# Variants of a minibinder against a lipoprotein

Target lipoprotein: MKKVLLTIPILIILLSGCSNNDIYGSWEVVDNKNGECPVYYKFETVVKKENKEEIVQNLVEMQTTKNKDDLYKGSFVKNSNVYHIDYGNSFTSDQTLKVADGTLNVYFLTAEKLCTYKKK

Starting minibinder: NPPPTQAEVLAKYREVKRLARQAQRRAGPGSDSPLGRRARQIERIAPMFSYEGLSRAEAELRRRLA

Predicted structure:
Amino acid sequence: MKKVLLTIPILIILLSGCSNNDIYGSWEVVDNKNGECPVYYKFETVVKKENKEEIVQNLVEMQTTKNKDDLYKGSFVKNSNVYHIDYGNSFTSDQTLKVADGTLNVYFLTAEKLCTYKKK
Amino acid sequence: NPPPTQAEVLAKYREVKRLARQAQRRAGPGSDSPLGRRARQIERIAPMFSYEGLSRAEAELRRRLA
């Protein structure tokens, strides 16, 4: 009955109605809160062909500052409403992500801090 | 292992920030040394760490400060 779980994404889409709940794309911070919010996110899904298999990868880019040398690249998984991102080098991050009215709201569970982004 | 409580997460977060500030003081404020740069980086990204990330950052800072 694992295929029954695939209907939950459809239900989520229906509950969204006319709103933009898609986290994919590039996002620029509205207020970096004195450097405590990342200034940039990009979420994307990439299909990679490897050994006759198609592998779907959920990828994220994040910058902590406007300096491009502070760019982190990682992958993410979603569990319920929490996204777990692994940037490598023992840097992992847990946050919720919500899109409403063209705005991405990132809530960092550790710091209990809300960071807000506009579509770039 | 059972997941940490939010109180445990916040306590670890505060401890990591304390250690990062201690490392910055040892390196000299604004220092361009490896310790100074890493400690500032850890303090900046600490709000974003998972509990696992915080635990590893704590271990790193304690090792460098030992």

All structures and outcomes described here are computed predictions, and none has been confirmed by experiment.

## Helices 1 and 2

Round 1 makes the mutation I45A in helix 2 of the binder, where Ile45 rests against target Phe91. The variant is predicted to bind more weakly than its parent, the best design so far, and is set aside. It has no reliable modelled placement on the target. Alanine is probably too short to cover the aromatic ring as isoleucine does.

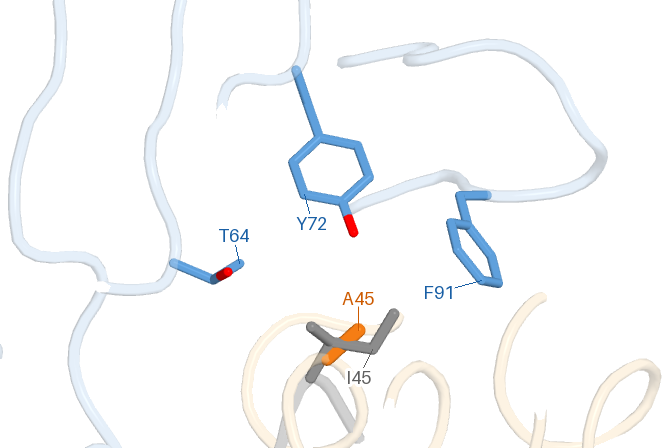
I45A near target Thr64, Tyr72 and Phe91, with the old side chain in gray, the new one in orange and target residues in blue. The close-ups each come from a single predicted structure, whose polar contacts are dashed; the text follows the consensus of the predictions, so the two can differ.

Round 2 tests V9K in helix 1, where Val9 lies against target Thr110. The computed effect on binding is neutral, and valine stays. Lys9 still meets target Thr110, plausibly through the hydrocarbon part of its side chain. Nearby, binder Gln6 and Leu10 gain contacts while Tyr13 loses touch with that threonine, changes that may offset one another.

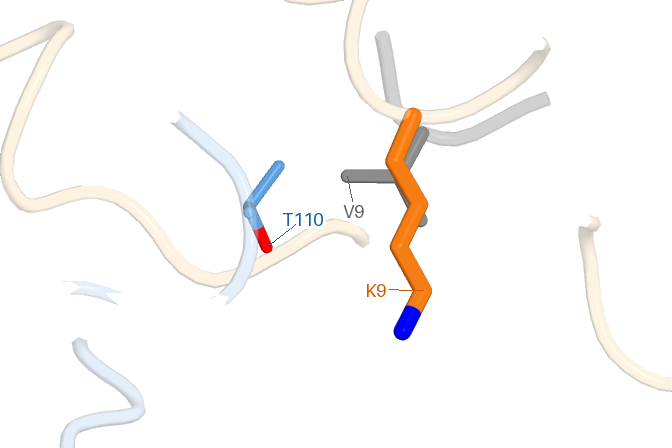
V9K beside target Thr110.

Round 3 introduces M48A at the end of helix 2. Met48 nestles among target Pro38, Met62, Phe91 and Phe108, and its backbone hydrogen-bonds to target Ser93. The binder carrying M48A underperforms the parent in predicted binding and is dropped. Its position on the target is uncertain, but a methyl group presumably leaves most of this hydrophobic pocket empty.

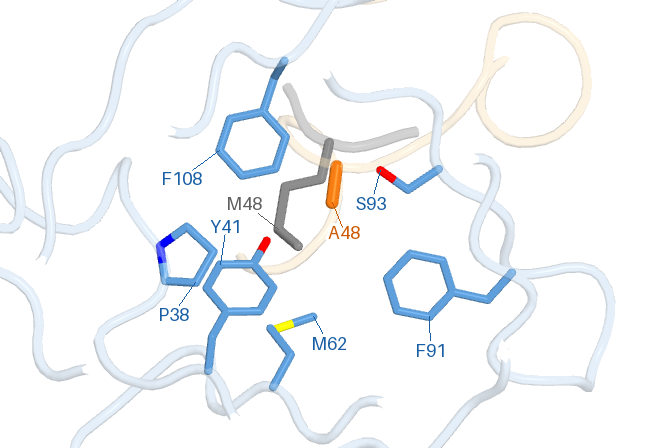
M48A among target Pro38, Tyr41, Met62, Phe91, Ser93 and Phe108.

## The loop and its flanking helices

Round 4 brings F49L to the loop after helix 2. Phe49 leans on target Phe91 and makes a backbone hydrogen bond to target Thr110. In short, the prediction is better binding, and this variant becomes the parent. Leu49 keeps both interactions, so the contacts do not explain the gain. A smaller, nonaromatic side chain may simply fit more easily.

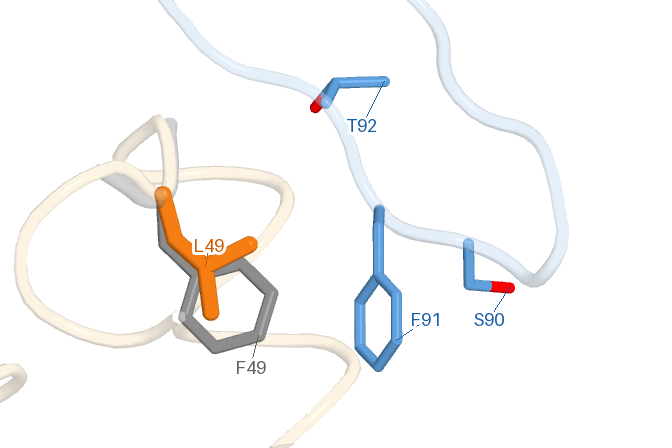
F49L beside target Ser90, Phe91 and Thr92.

Round 5 places G53S in helix 3, where Gly53 only grazes target Ser90 and Thr92. After this mutation the binder is expected to bind more tightly, and serine is carried forward. Ser53 hydrogen-bonds to the backbone of both target residues and to the Thr92 side chain. These bonds could help, but so could replacing glycine, whose flexibility tends to destabilize a helix.

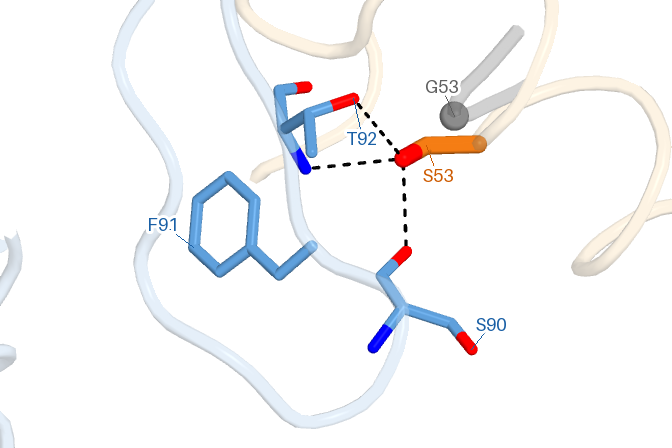
G53S facing target Ser90, Phe91 and Thr92.

Round 6 alters the loop by L49M, replacing the leucine that contacts target Phe91 and bonds through its backbone to target Thr110. The modelled grip on the target tightens, and Met49 joins Ser53 in the parent. Again the contacts are unchanged and offer no explanation. The order of preference, methionine over leucine over phenylalanine, suggests that a flexible, unbranched chain settles best here.

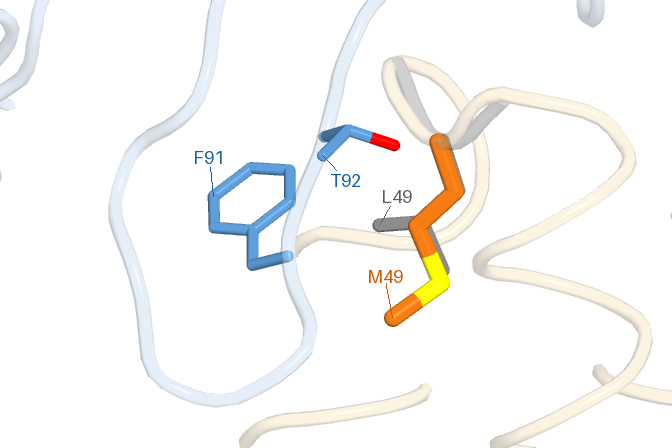
L49M next to target Phe91 and Thr92.

Round 7 tries I45Y in helix 2, where Ile45 now touches target Tyr72 as well as Phe91. This variant is predicted to be a far weaker binder than the parent, so isoleucine remains. Tyr45 keeps both partners, reaches target Thr64 and hydrogen-bonds to target Tyr72, while binder Arg44 loses its contact with that threonine. The bulky, polar ring probably crowds the site, a reminder that added contacts need not mean a better fit.

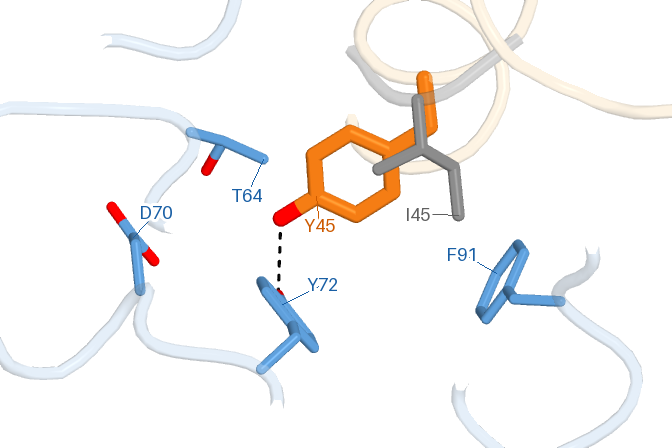
I45Y with target Thr64, Asp70, Tyr72 and Phe91.

Round 8 makes L54H in helix 3, where Leu54 now only brushes target Thr110. The predicted effect is favorable for binding, and His54 enters the parent. Histidine sits just as lightly against the threonine. Elsewhere, binder Pro47 gains a contact with target Glu36, and binder Tyr13 loses one with target Thr110. Direct contacts do not account for the gain, which may reflect a small shift in how the binder sits.

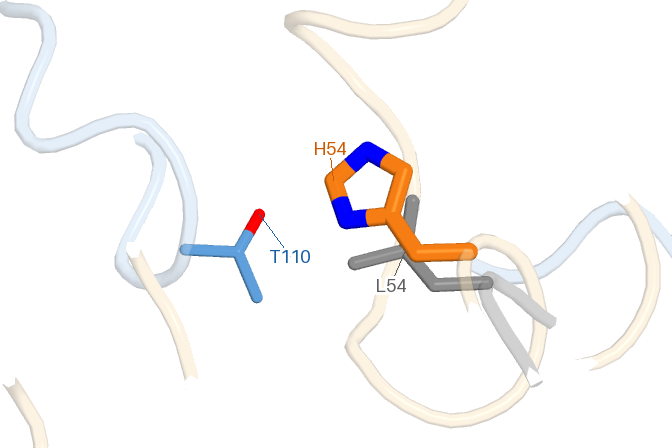
L54H near target Thr110.

Round 9 puts S50H in the loop. Ser50 pairs backbone to backbone with target Thr92, hydrogen-bonds through its hydroxyl to that residue's backbone and side chain, and fits against target Thr92 and Ser93. The binder carrying S50H falls far short of the parent in computed binding and is discarded. His50 keeps the backbone pairing and touches target Thr92 and Asp94, but the hydroxyl's bonds are gone. A small polar group apparently suits this close approach to the target strand much better than a ring.

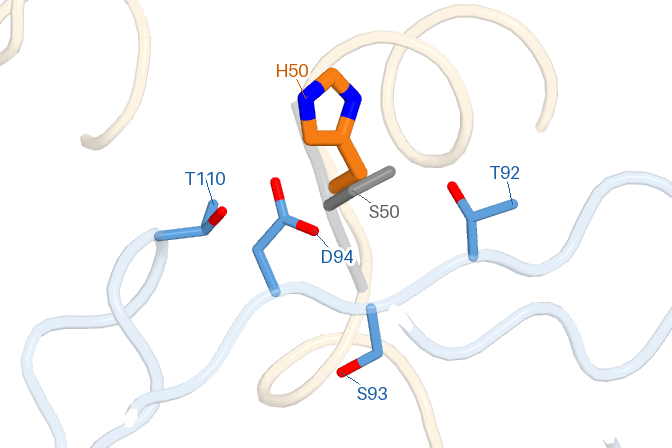
S50H with target Thr92, Ser93, Asp94 and Thr110.

Round 10, S53A, removes the hydroxyl that links helix 3 to target Ser90 and Thr92. The prediction, in brief, is little or no change, and the parent keeps serine. Ala53 makes only glancing contact with those residues, so the hydrogen bonds appear dispensable. Read together with round 5, this suggests that the benefit comes mainly from replacing glycine, perhaps by steadying the helix.

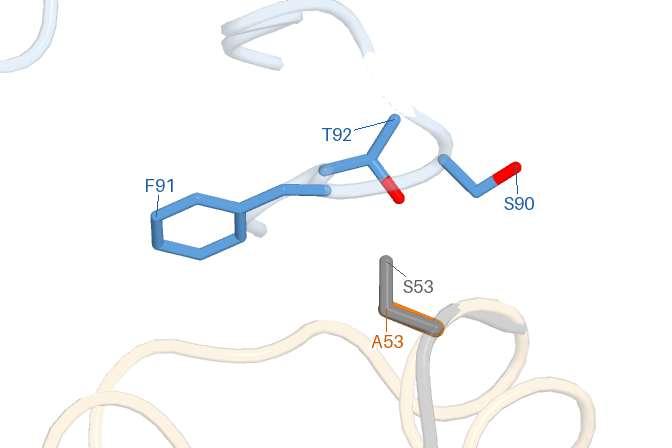
S53A facing target Ser90, Phe91 and Thr92.

## The contact faces of helices 1 and 2

Round 11 shortens a helix 1 side chain with L10V. Leu10 lies against target Ala111 and Glu112. After the mutation the binder is expected to bind about as before, and leucine is retained. Val10 reaches only the glutamate, and binder Gln6 no longer packs against that residue. The lost contacts seem to contribute little.

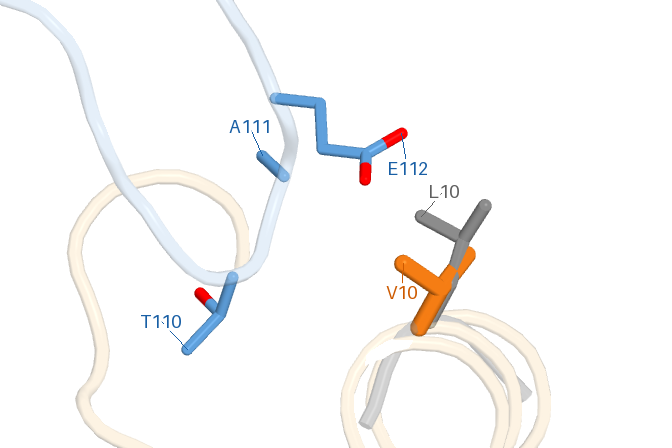
L10V beside target Thr110, Ala111 and Glu112.

Round 12 reverses a charge in helix 1 with K17D. Lys17 makes only marginal contact with target Glu36. The binder's predicted grip loosens, so lysine stays. Asp17 has no lasting contact with the target. Because charges act at a distance, the mutation may remove a useful attraction to the glutamate and add some repulsion.

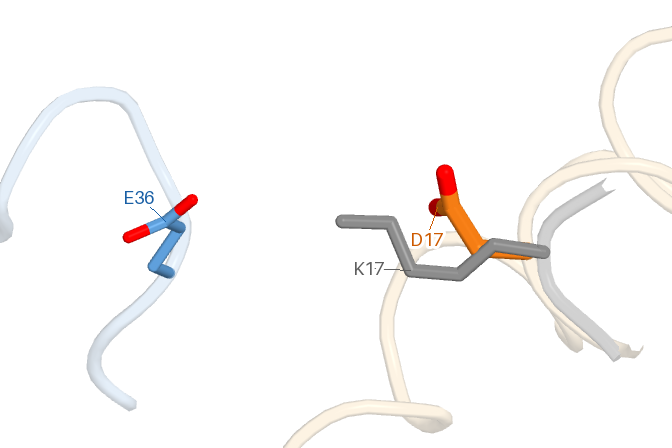
K17D near target Glu36.

Round 13 makes R44K in helix 2, where Arg44 rests on target Thr64 and forms a salt bridge with target Asp70. The variant is modelled as about equally effective at binding, and the parent is unchanged. Lys44 preserves both interactions and also meets target Thr65. Either long, positively charged side chain appears to serve.

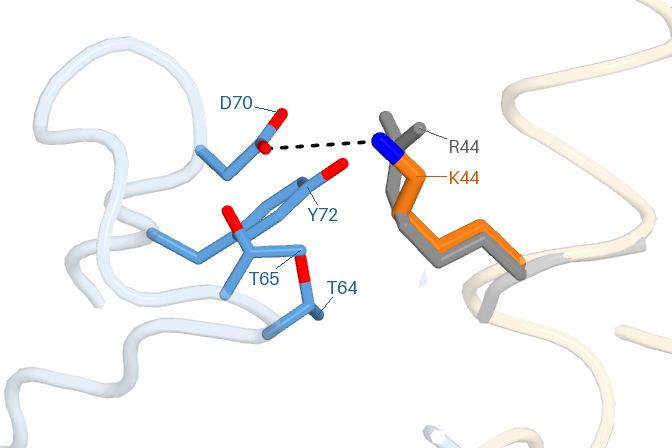
R44K with target Thr64, Thr65, Asp70 and Tyr72.

Round 14 applies I45Y to the parent that now contains His54, with Ile45 still against target Tyr72 and Phe91. The computed effect on binding is strongly unfavorable, and the mutation is rejected. Tyr45 contacts target Thr64 and Tyr72, hydrogen-bonding to the latter, but misses Phe91. Binder Arg44 loses both its packing and its salt bridge. As in round 7, the ring seems too large to fit without disturbing its neighbor.

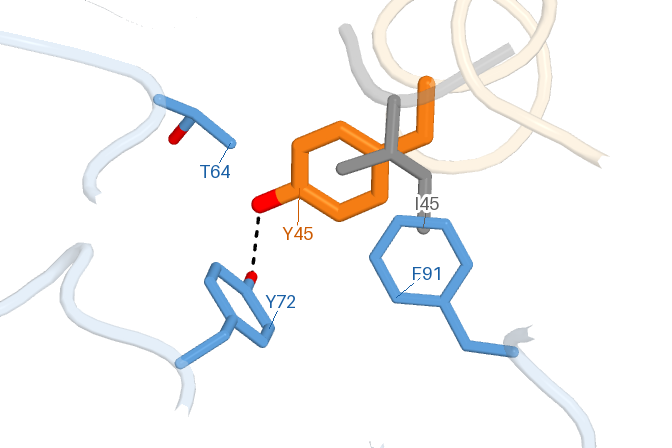
I45Y among target Thr64, Tyr72 and Phe91.

Round 15 introduces Y13R in helix 1, where Tyr13 touches target Ala111. The binder carrying Y13R roughly matches the parent in predicted binding and is not adopted. Arg13 keeps the contact, but binder Gln6 loses its hold on target Leu109 and Glu112. Meanwhile binder Arg38, Tyr51 and Arg56 pick up contacts with target Asn89, Thr110 and Ser90, respectively, which may compensate.

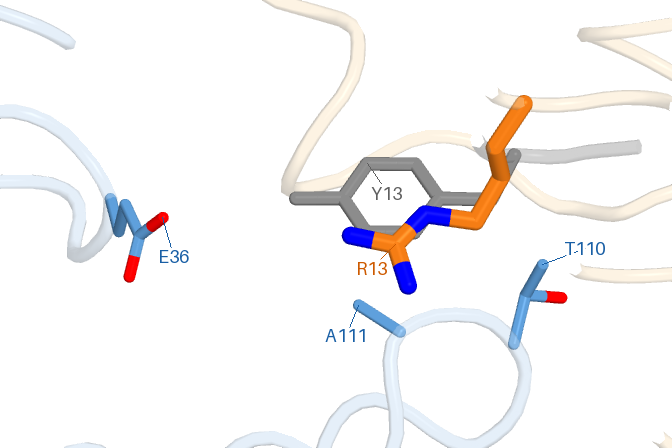
Y13R near target Glu36, Thr110 and Ala111.

Round 16 tests K17H, replacing the helix 1 lysine that just reaches target Glu36. In short, worse binding is predicted, and Lys17 is kept. His17 forms no persistent contact with the target. Histidine is mostly uncharged at neutral pH, so losing the long, positive side chain could explain both this result and that of round 12 without any need for repulsion.

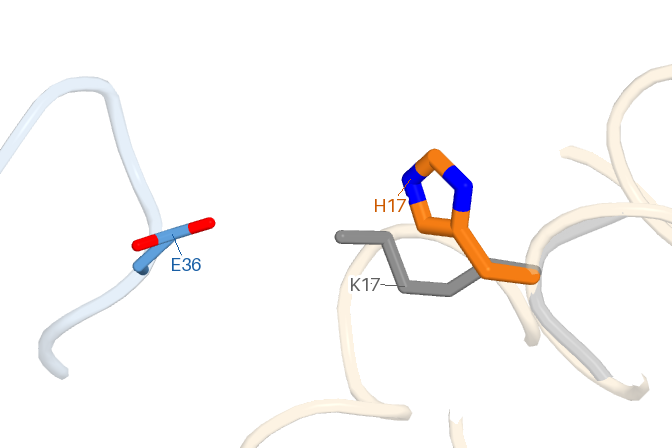
K17H near target Glu36.

## The whole interface

The best design overall is the parent established in round 8. It carries F49M/G53S/L54H relative to the start and is predicted to bind far better, with a confidently modelled interface.

Final minibinder: NPPPTQAEVLAKYREVKRLARQAQRRAGPGSDSPLGRRARQIERIAPMMSYESHSRAEAELRRRLA

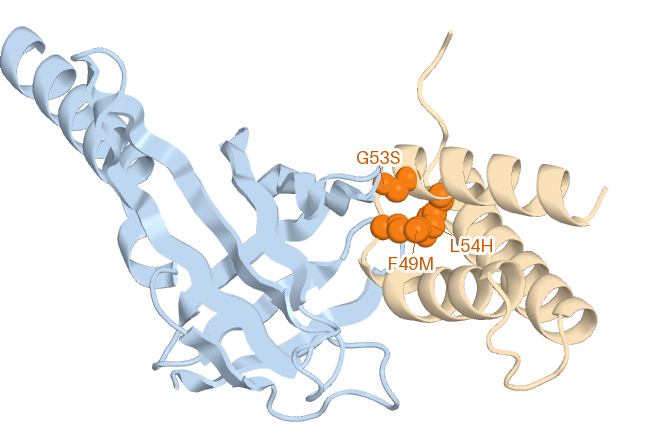
The final complex, with the target in pale blue, the binder in pale orange and the side chains changed by F49M/G53S/L54H as orange spheres.

The predictions favor a binder that surrounds target Phe91 with well-fitted hydrophobic side chains: isoleucine at binder position 45 and methionines at 48 and 49. Beside them, they favor serine at 50, which hydrogen-bonds to the target strand at Thr92. In helix 3, serine or alanine suits position 53, and histidine ranks above leucine at 54 for reasons that remain unclear.

Around this center, positive side chains suit the target's acidic residues, with binder Lys17 near target Glu36 and arginine or lysine at 44 opposite target Asp70. Binder positions 9, 10 and 13 tolerate the substitutions tried. The predictions advise against alanine at 45 or 48, glycine at 53, aspartate or histidine at 17 and, above all, the bulky rings of tyrosine at 45 and histidine at 50.